# Minibinder mutants against a Cas6 domain-containing protein

The target was the CRISPR associated protein Cas6 C-terminal domain-containing protein from Ligilactobacillus ruminis.

Target sequence: MRYRLPILLMLKDQSKEPLLDISYQAKMLSLVKRGLSGTNPELFHKMYDENVQKKFAMSVYFPYSKIENKKIILSSDGPNAVLYFSTADNKLALEFYNAFIWLNHQGVFSFDKNLNCKIGKLSIVNEPVILTEKVLIKTMSPLVVRDDNGRFLSCITDDDVNDYNSALKHITSMKLSGSNLCNLVDGLVISPIRTKKTVIKPFDIFIEATTGIFEINGNPTLIDRMIKEGIGEKCGSFAGLCKVMEKV

Starting minibinder sequence: GLSAPQQLRAKLKKTPPDELSAAFTEFVKDYREKNGDLTDDEVANLYLVFRKFYPSVTVKEFVRLYNAH

The predicted pose of the binder on its target:
Amino acid sequence: MRYRLPILLMLKDQSKEPLLDISYQAKMLSLVKRGLSGTNPELFHKMYDENVQKKFAMSVYFPYSKIENKKIILSSDGPNAVLYFSTADNKLALEFYNAFIWLNHQGVFSFDKNLNCKIGKLSIVNEPVILTEKVLIKTMSPLVVRDDNGRFLSCITDDDVNDYNSALKHITSMKLSGSNLCNLVDGLVISPIRTKKTVIKPFDIFIEATTGIFEINGNPTLIDRMIKEGIGEKCGSFAGLCKVMEKV
Amino acid sequence: GLSAPQQLRAKLKKTPPDELSAAFTEFVKDYREKNGDLTDDEVANLYLVFRKFYPSVTVKEFVRLYNAH
């Protein structure tokens, strides 16, 4: 299940510029946590206060925005932010549906020191059917992949592919532990078609990540699960959400 | 006008199998000269077209040919 949630970010003081720090993930995560805390506080604590594997992914898009001096200049027209959510778990899909509907019903409320927000109407995103063993994907949020030594990897050239895939297979196997899909991970290969290194700051440090277009080769059911739940680490913190590219 | 993938398809339909890689490299060079750089989405769509004519091509080989100019 994939959701699209439009967000209107508005100045509290009309004499100022509608700016958002490029490190927006913590503020957007606080918004999501507000919705979960309001509808299912027990789930909120389990997911964000405990070291629990997250089986969903998120991204944020800022339509018609500009980036200058590590600030996002928001569009004056709304909506000027769009949150995407994806999961393969029907229970999580329902809980986040309820959280996003609850946020929509709160009207206008404070987002940060300078901005108010109003949450728009939730919509469902149609996803393509995965029928082939080779699928092109584009990142909607950066992929975070860490090796056994805790080093963050990027996948830019062919020289990166073996170490990146080894680490990604390990992460994917851990996420699918106890699933009948876990045995299919050994055949998984991800290849960079058009990628670049980026950095994100979900917490106190900048971490290396990869954005762009990849080919995934593997079992179609495994690929479908990975696209729905998110690829790599930090998927609950605005990493690892991908879309299937339309073919020509 | 025809998109970059549509133009590539038209060129490769007329191309013998043993000339596909050279034809692709020539297409990329000519397209850039006339239209400027391709977007990331356009490059990915060129890959999808190219593998229909060259099914055994790897992502590694495609990227090498795309950058060969």
């Amino acid at each position: 299940m994939r959701y699209r949630l439009p967000i209107l970010l508005m100045l509290k003081d009309q004499s100022k510029e509608p700016l958002l720090d490029i490190s927006y993930q913590a503020k957007m995560l606080s918004l999501v946590k507000r919705g979960l805390s309001g509808t299912n506080p027990e789930l909120f604590h389990k997911m964000y206060d405990e070291n629990v594997q997250k089986k969903f992914a998120m991204s944020v898009y800022f339509p018609y925005s500009k980036i200058e001096n590590k600030k996002i200049i928001l569009s004056s027209d709304g909506p000027n932010a769009v949150l995407y959510f994806s999961t393969a778990d029907n229970k999580l899909a329902l809980e986040f549906y309820n959280a996003f509907i609850w946020l929509n019903h709160q009207g206008v409320f404070s987002f940060d020191k300078n901005l108010n927000c109003k949450i728009g109407k939730l919509s469902i995103v149609n996803e393509p059917v995965i029928l082939t063993e080779k699928v092109l994907i584009k990142t909607m949020s950066p992929l975070v992949v860490r090796d056994d030594n805790g080093r963050f990897l990027s996948c830019i050239t062919d020289d990166d592919v073996n170490d990146y895939n080894s680490a990604l297979k390990h992460i994917t196997s851990m996420k699918l532990s106890g699933s009948n899909l876990c045995n299919l991970v050994d055949g998984l290969v991800i290849s960079p078609i058009r990628t670049k290194k980026t950095v994100i700051k979900p917490f106190d440090i900048f971490i290396e990540a990869t954005t762009g277009i990849f080919e995934i080769n593997g079992n179609p059911t495994l690929i479908d699960r990975m696209i729905k739940e998110g690829i790599g680490e930090k998927c609950g913190s605005f990493a690892g959400l991908c879309k299937v590219m339309e073919k020509v | 006008g025809l998109s970059a993938p549509q133009q590539l398809r038209a060129k490769l339909k007329k191309t013998p199998p043993d000339e596909l890689s050279a034809a692709f490299t020539e297409f990329v060079k000519d397209y850039r000269e006339k239209n400027g750089d391709l977007t990331d989405d356009e490059v990915a769509n060129l890959y999808l077209v190219f593998r229909k004519f060259y099914p055994s091509v790897t992502v590694k080989e495609f990227v090498r040919l795309y950058n060969a100019h």

Every structure and binding effect described here was a computational prediction, not a measurement.

1. The V59L/V63L mutant was predicted to bind the target worse than the starting design. On binder helix 4, V59 had rested against target S191, I193 and E215, and the longer leucine lost the E215 contact. Position 63 only grazed target P192 and I193 with either side chain. This suggested a poorer fit at 59, although neither replacement was tested alone.

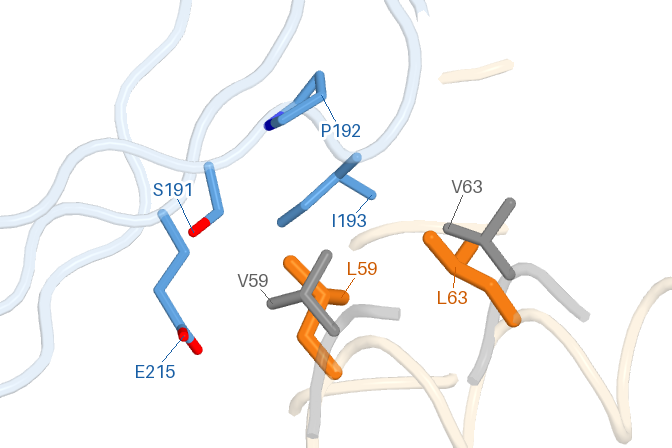
V59L/V63L near target S191, P192, I193 and E215, with old side chains in gray, new ones in orange and target residues in blue. In every panel, a dashed line is a polar contact in that particular model; the discussion ignores those that don't recur across predictions.

2. With L48A/V59W included, the binder was expected to fall far short of the starting design, and it had no reliable placement on the target. L48, on binder helix 3, had lain against target L136 and K247. Alanine probably gave up that packing, while tryptophan may have been too bulky for the space around 59.

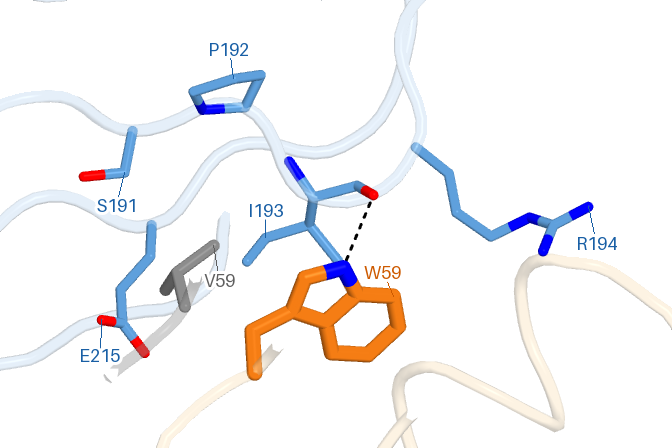
V59W with target S191, P192, I193, R194 and E215.

3. The L48N/F62L mutant lost much of the starting design's predicted affinity, and its bound position was uncertain. Asparagine put a polar amide where binder L48 had met the hydrophobic target L136, a plausible mismatch. F62, on binder helix 4, had only brushed target I193, but losing its ring could also have mattered.

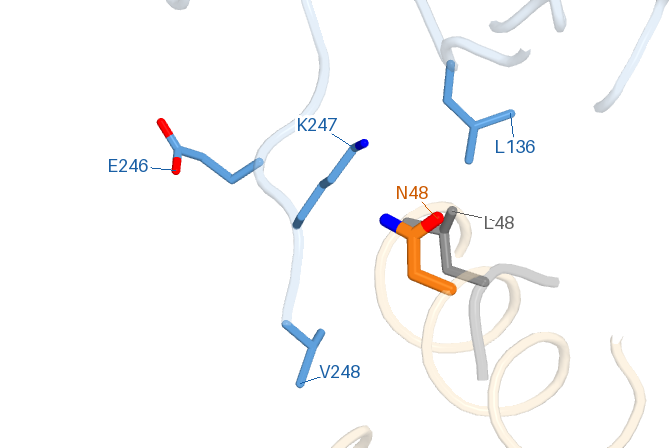
L48N beside target L136, E246, K247 and V248.

4. For V59W/Y66F, the prediction was far worse binding than the starting design, with no dependable model of the complex. Tryptophan again might have crowded target S191, I193 and E215. Y66F removed a hydroxyl from a helix 4 residue at the edge of target R194, so the blame could not be assigned to one position.

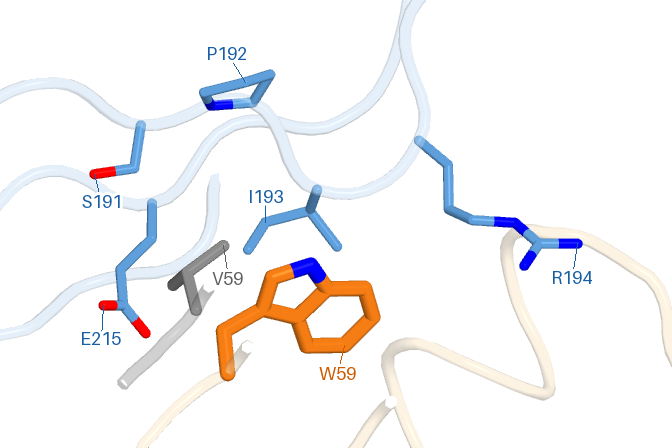
V59W alongside target residues S191 to R194 and E215.

5. Carrying D40F/K60Y, the binder was predicted to underperform the starting design by a wide margin. Binder D40, on helix 3, had formed a salt bridge with target R194, and binder K60, on helix 4, another with target D158. The aromatic rings still touched those partners, and F40 also reached target T195, K196 and G212. The added packing apparently could not make up for the lost charge pairs.

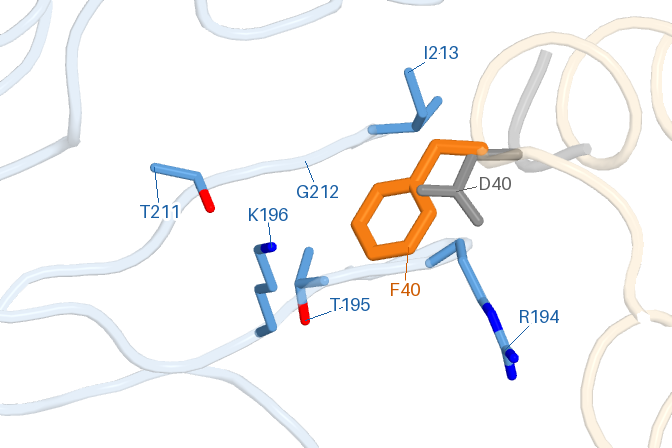
D40F among target R194, T195, K196, T211, G212 and I213.

6. The A44L/V63A mutant suffered a large drop in computed affinity from the starting design and could not be placed with confidence. The methyl group of A44, on binder helix 3, had sat against target I213 and M245, where leucine may have wedged the surfaces apart. V63A also shortened a side chain that had lightly touched target P192 and I193.

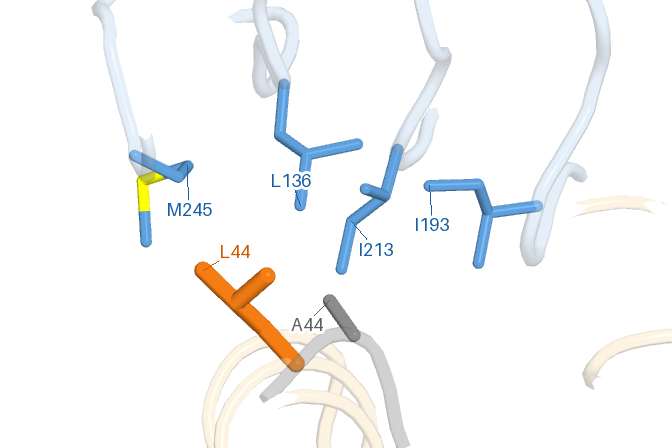
A44L with target L136, I193, I213 and M245.

7. D41I/K60Y was modelled as binding far worse than the starting design, and no trustworthy bound structure emerged. D41, on binder helix 3, had paired with target K138 and leaned on M245, while binder K60 had paired with target D158. Neither new side chain carried a charge, so losing these salt bridges was a likely cause.

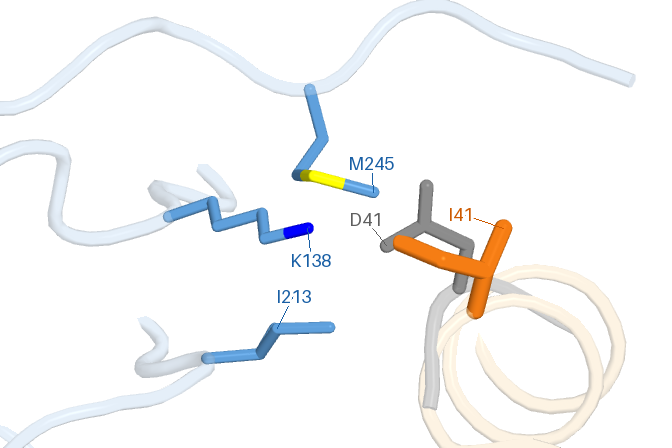
D41I near target K138, I213 and M245.

8. With N45I/V59A, the binder was predicted to outbind the starting design, and it became the best design so far. On binder helix 3, I45 reached target V248, whereas asparagine had made no lasting contact. A59 kept only its packing against target E215. Elsewhere, binder D37 gained a salt bridge and L38 a backbone hydrogen bond, both to target R194, and binder F62 settled onto target I193. The smaller residue at 59 may have let the binder sit closer, though its effect was not isolated.

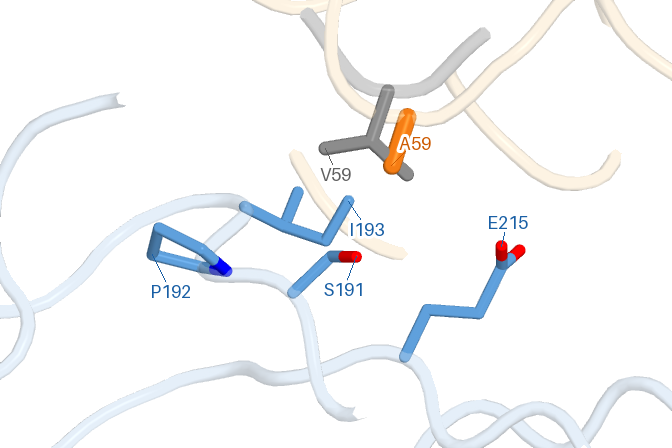
V59A beside target S191, P192, I193 and E215.

9. The V28I/A44G mutant gained predicted affinity over mutant 8, and both replacements were kept. Position 28, on binder helix 2, had no persistent target contact before or after. Glycine removed the methyl group that had met target I213 and M245, leaving only glancing contact with those residues and L136. The contacts did not explain the gain, although a preference for minimal bulk at 44 would also fit the A44L result.

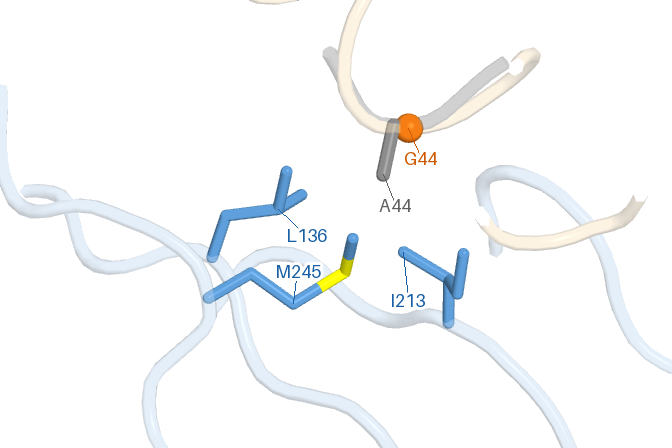
A44G facing target L136, I213 and M245.

10. For P5D/I45N, the prediction was better binding than mutant 9, making this the best design so far. Binder I45 by now only skimmed target M245, as did the restored asparagine. Position 5, on binder helix 1, made no stable target contact as either residue. The contacts left the improvement unexplained, but isoleucine at 45 was evidently dispensable here.

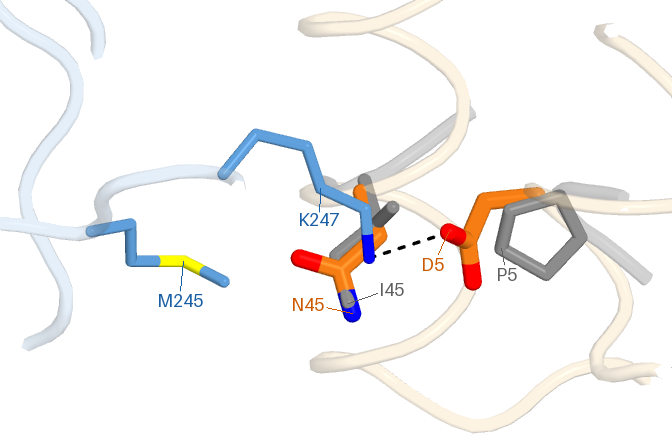
I45N and P5D, shown with target M245 and K247.

11. With D5Y/R51E included, the binder was expected to track the best design so far closely, and mutant 10 was retained. R51, on binder helix 3, had touched target K134 and formed a salt bridge with target E215. Glutamate switched partners, pairing with K134 while lying near the like charge of E215. Binder Y5 also picked up contact with target V248. The charge reversal may have been an even trade, unless the tyrosine masked a cost.

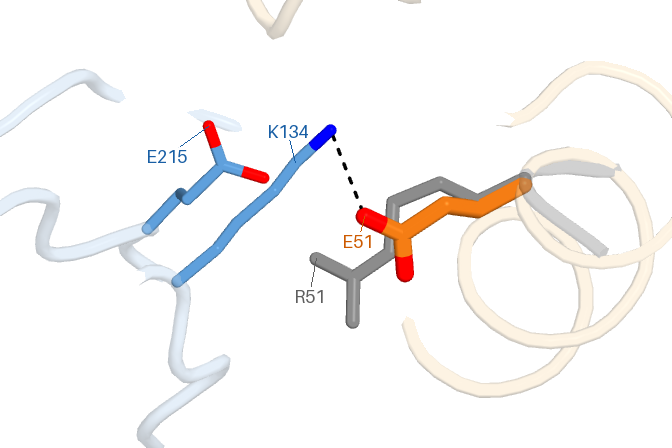
R51E with target K134 and E215.

12. The Y47R/V63M mutant was computed to lose a great deal of affinity relative to mutant 10, and its placement was unreliable. Y47, on binder helix 3, had packed against target L136, I193 and E215 and hydrogen-bonded to E215. A flexible, charged arginine was probably a poor substitute for the ring on this partly hydrophobic patch. Methionine may also have disturbed the packing of binder V63 against target I193.

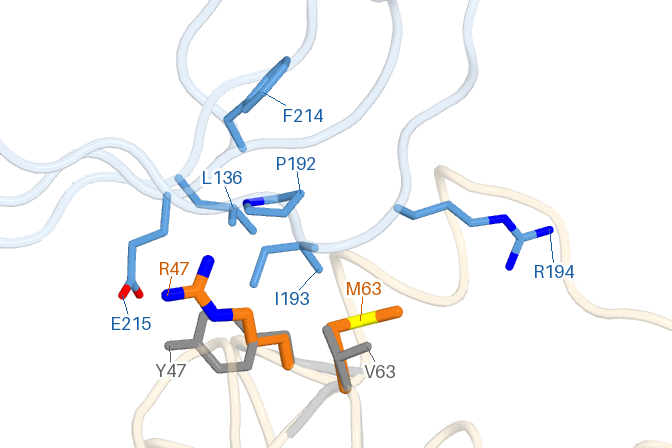
Y47R/V63M laid onto the earlier design's pose, near target L136, P192, I193, R194, F214 and E215.

13. D41L/K60Y was predicted to bind far worse than the best design so far. Binder L41 lost the salt bridge to target K138 and scarcely reached M245. Binder Y60 still lay against target D158 but could not pair with its charge. As in mutants 5 and 7, K60Y accompanied the loss of an aspartate, so its own cost remained unknown.

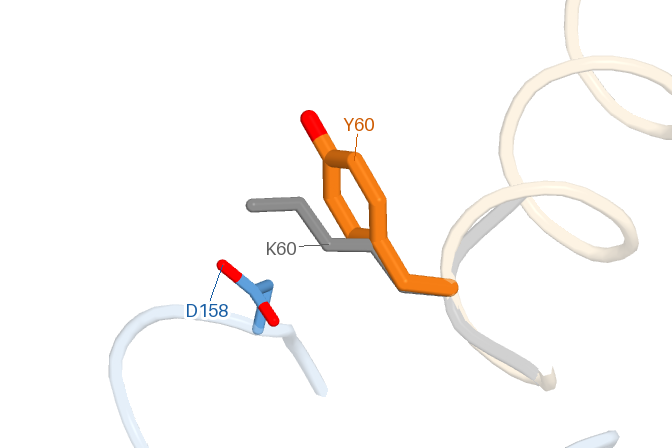
K60Y beside target D158.

14. Carrying V43A/A59K, the binder was expected to lag far behind the best design so far, and no convincing bound arrangement was found. V43, on binder helix 3, had rested against target R194, a contact that alanine probably weakened. Lysine at 59 might have paired with target E215, but its length more likely crowded the site, in keeping with the leucine and tryptophan results.

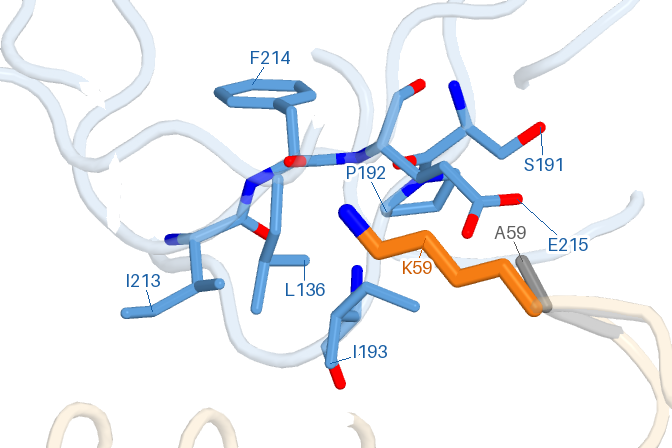
A59K overlaid on the earlier design's pose, among target residues including S191, I193 and E215.

15. The T25I/A59P mutant kept about the same predicted affinity as mutant 10 and was not carried forward. Position 25, on binder helix 2, formed no sustained target contact in either form. Binder P59 packed against target S191, I193 and E215, which alanine had only grazed. The compact ring seemed to fit, but fuller contact brought no evident advantage.

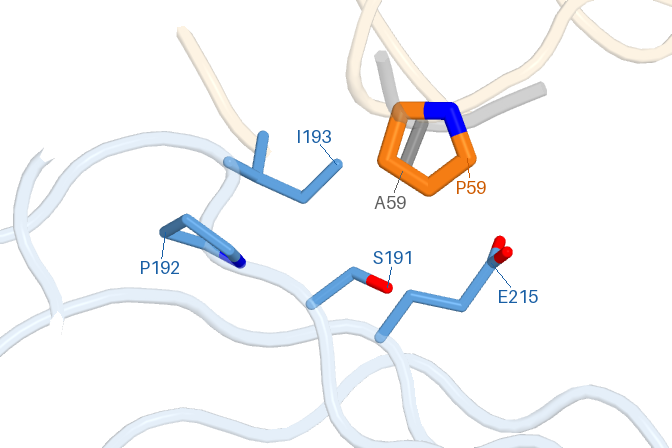
A59P with target S191, P192, I193 and E215.

The best design overall was mutant 10, which carried P5D/V28I/A44G/V59A, with position 45 back to asparagine. It was predicted to bind far better than the starting design, and its interface was modelled with confidence.

Final sequence: GLSADQQLRAKLKKTPPDELSAAFTEFIKDYREKNGDLTDDEVGNLYLVFRKFYPSVTAKEFVRLYNAH

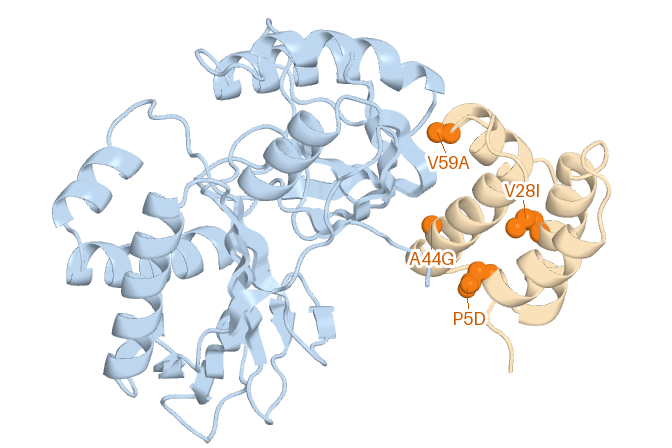
The whole final complex, with the target in pale blue, the binder in pale orange and side chains that differ from the start as orange spheres.

The predictions favored an interface carried by binder helices 3 and 4. Its hydrophobic part placed the Y47 ring against target L136 and I193, with a hydrogen bond to E215. Binder L48 lay against target L136, M245 and E246, and binder F62 and V63 against target I193. The preferred charges were acids at binder 40 and 41, facing target R194 and K138, and lysine at binder 60, facing target D158. Target R194 was further held by binder V43 and by hydrogen bonds from Y66 and the L38 backbone. Binder position 51 appeared to tolerate either charge.

The predictions also favored small residues at binder 44 and 59: glycine at the first, and alanine or proline at the second. They argued against bulk at those sites, against shrinking L48 or making it polar, against arginine at 47, and against trading salt bridges for hydrophobic contact. Because the replacements came in pairs, each single-position preference remained an inference.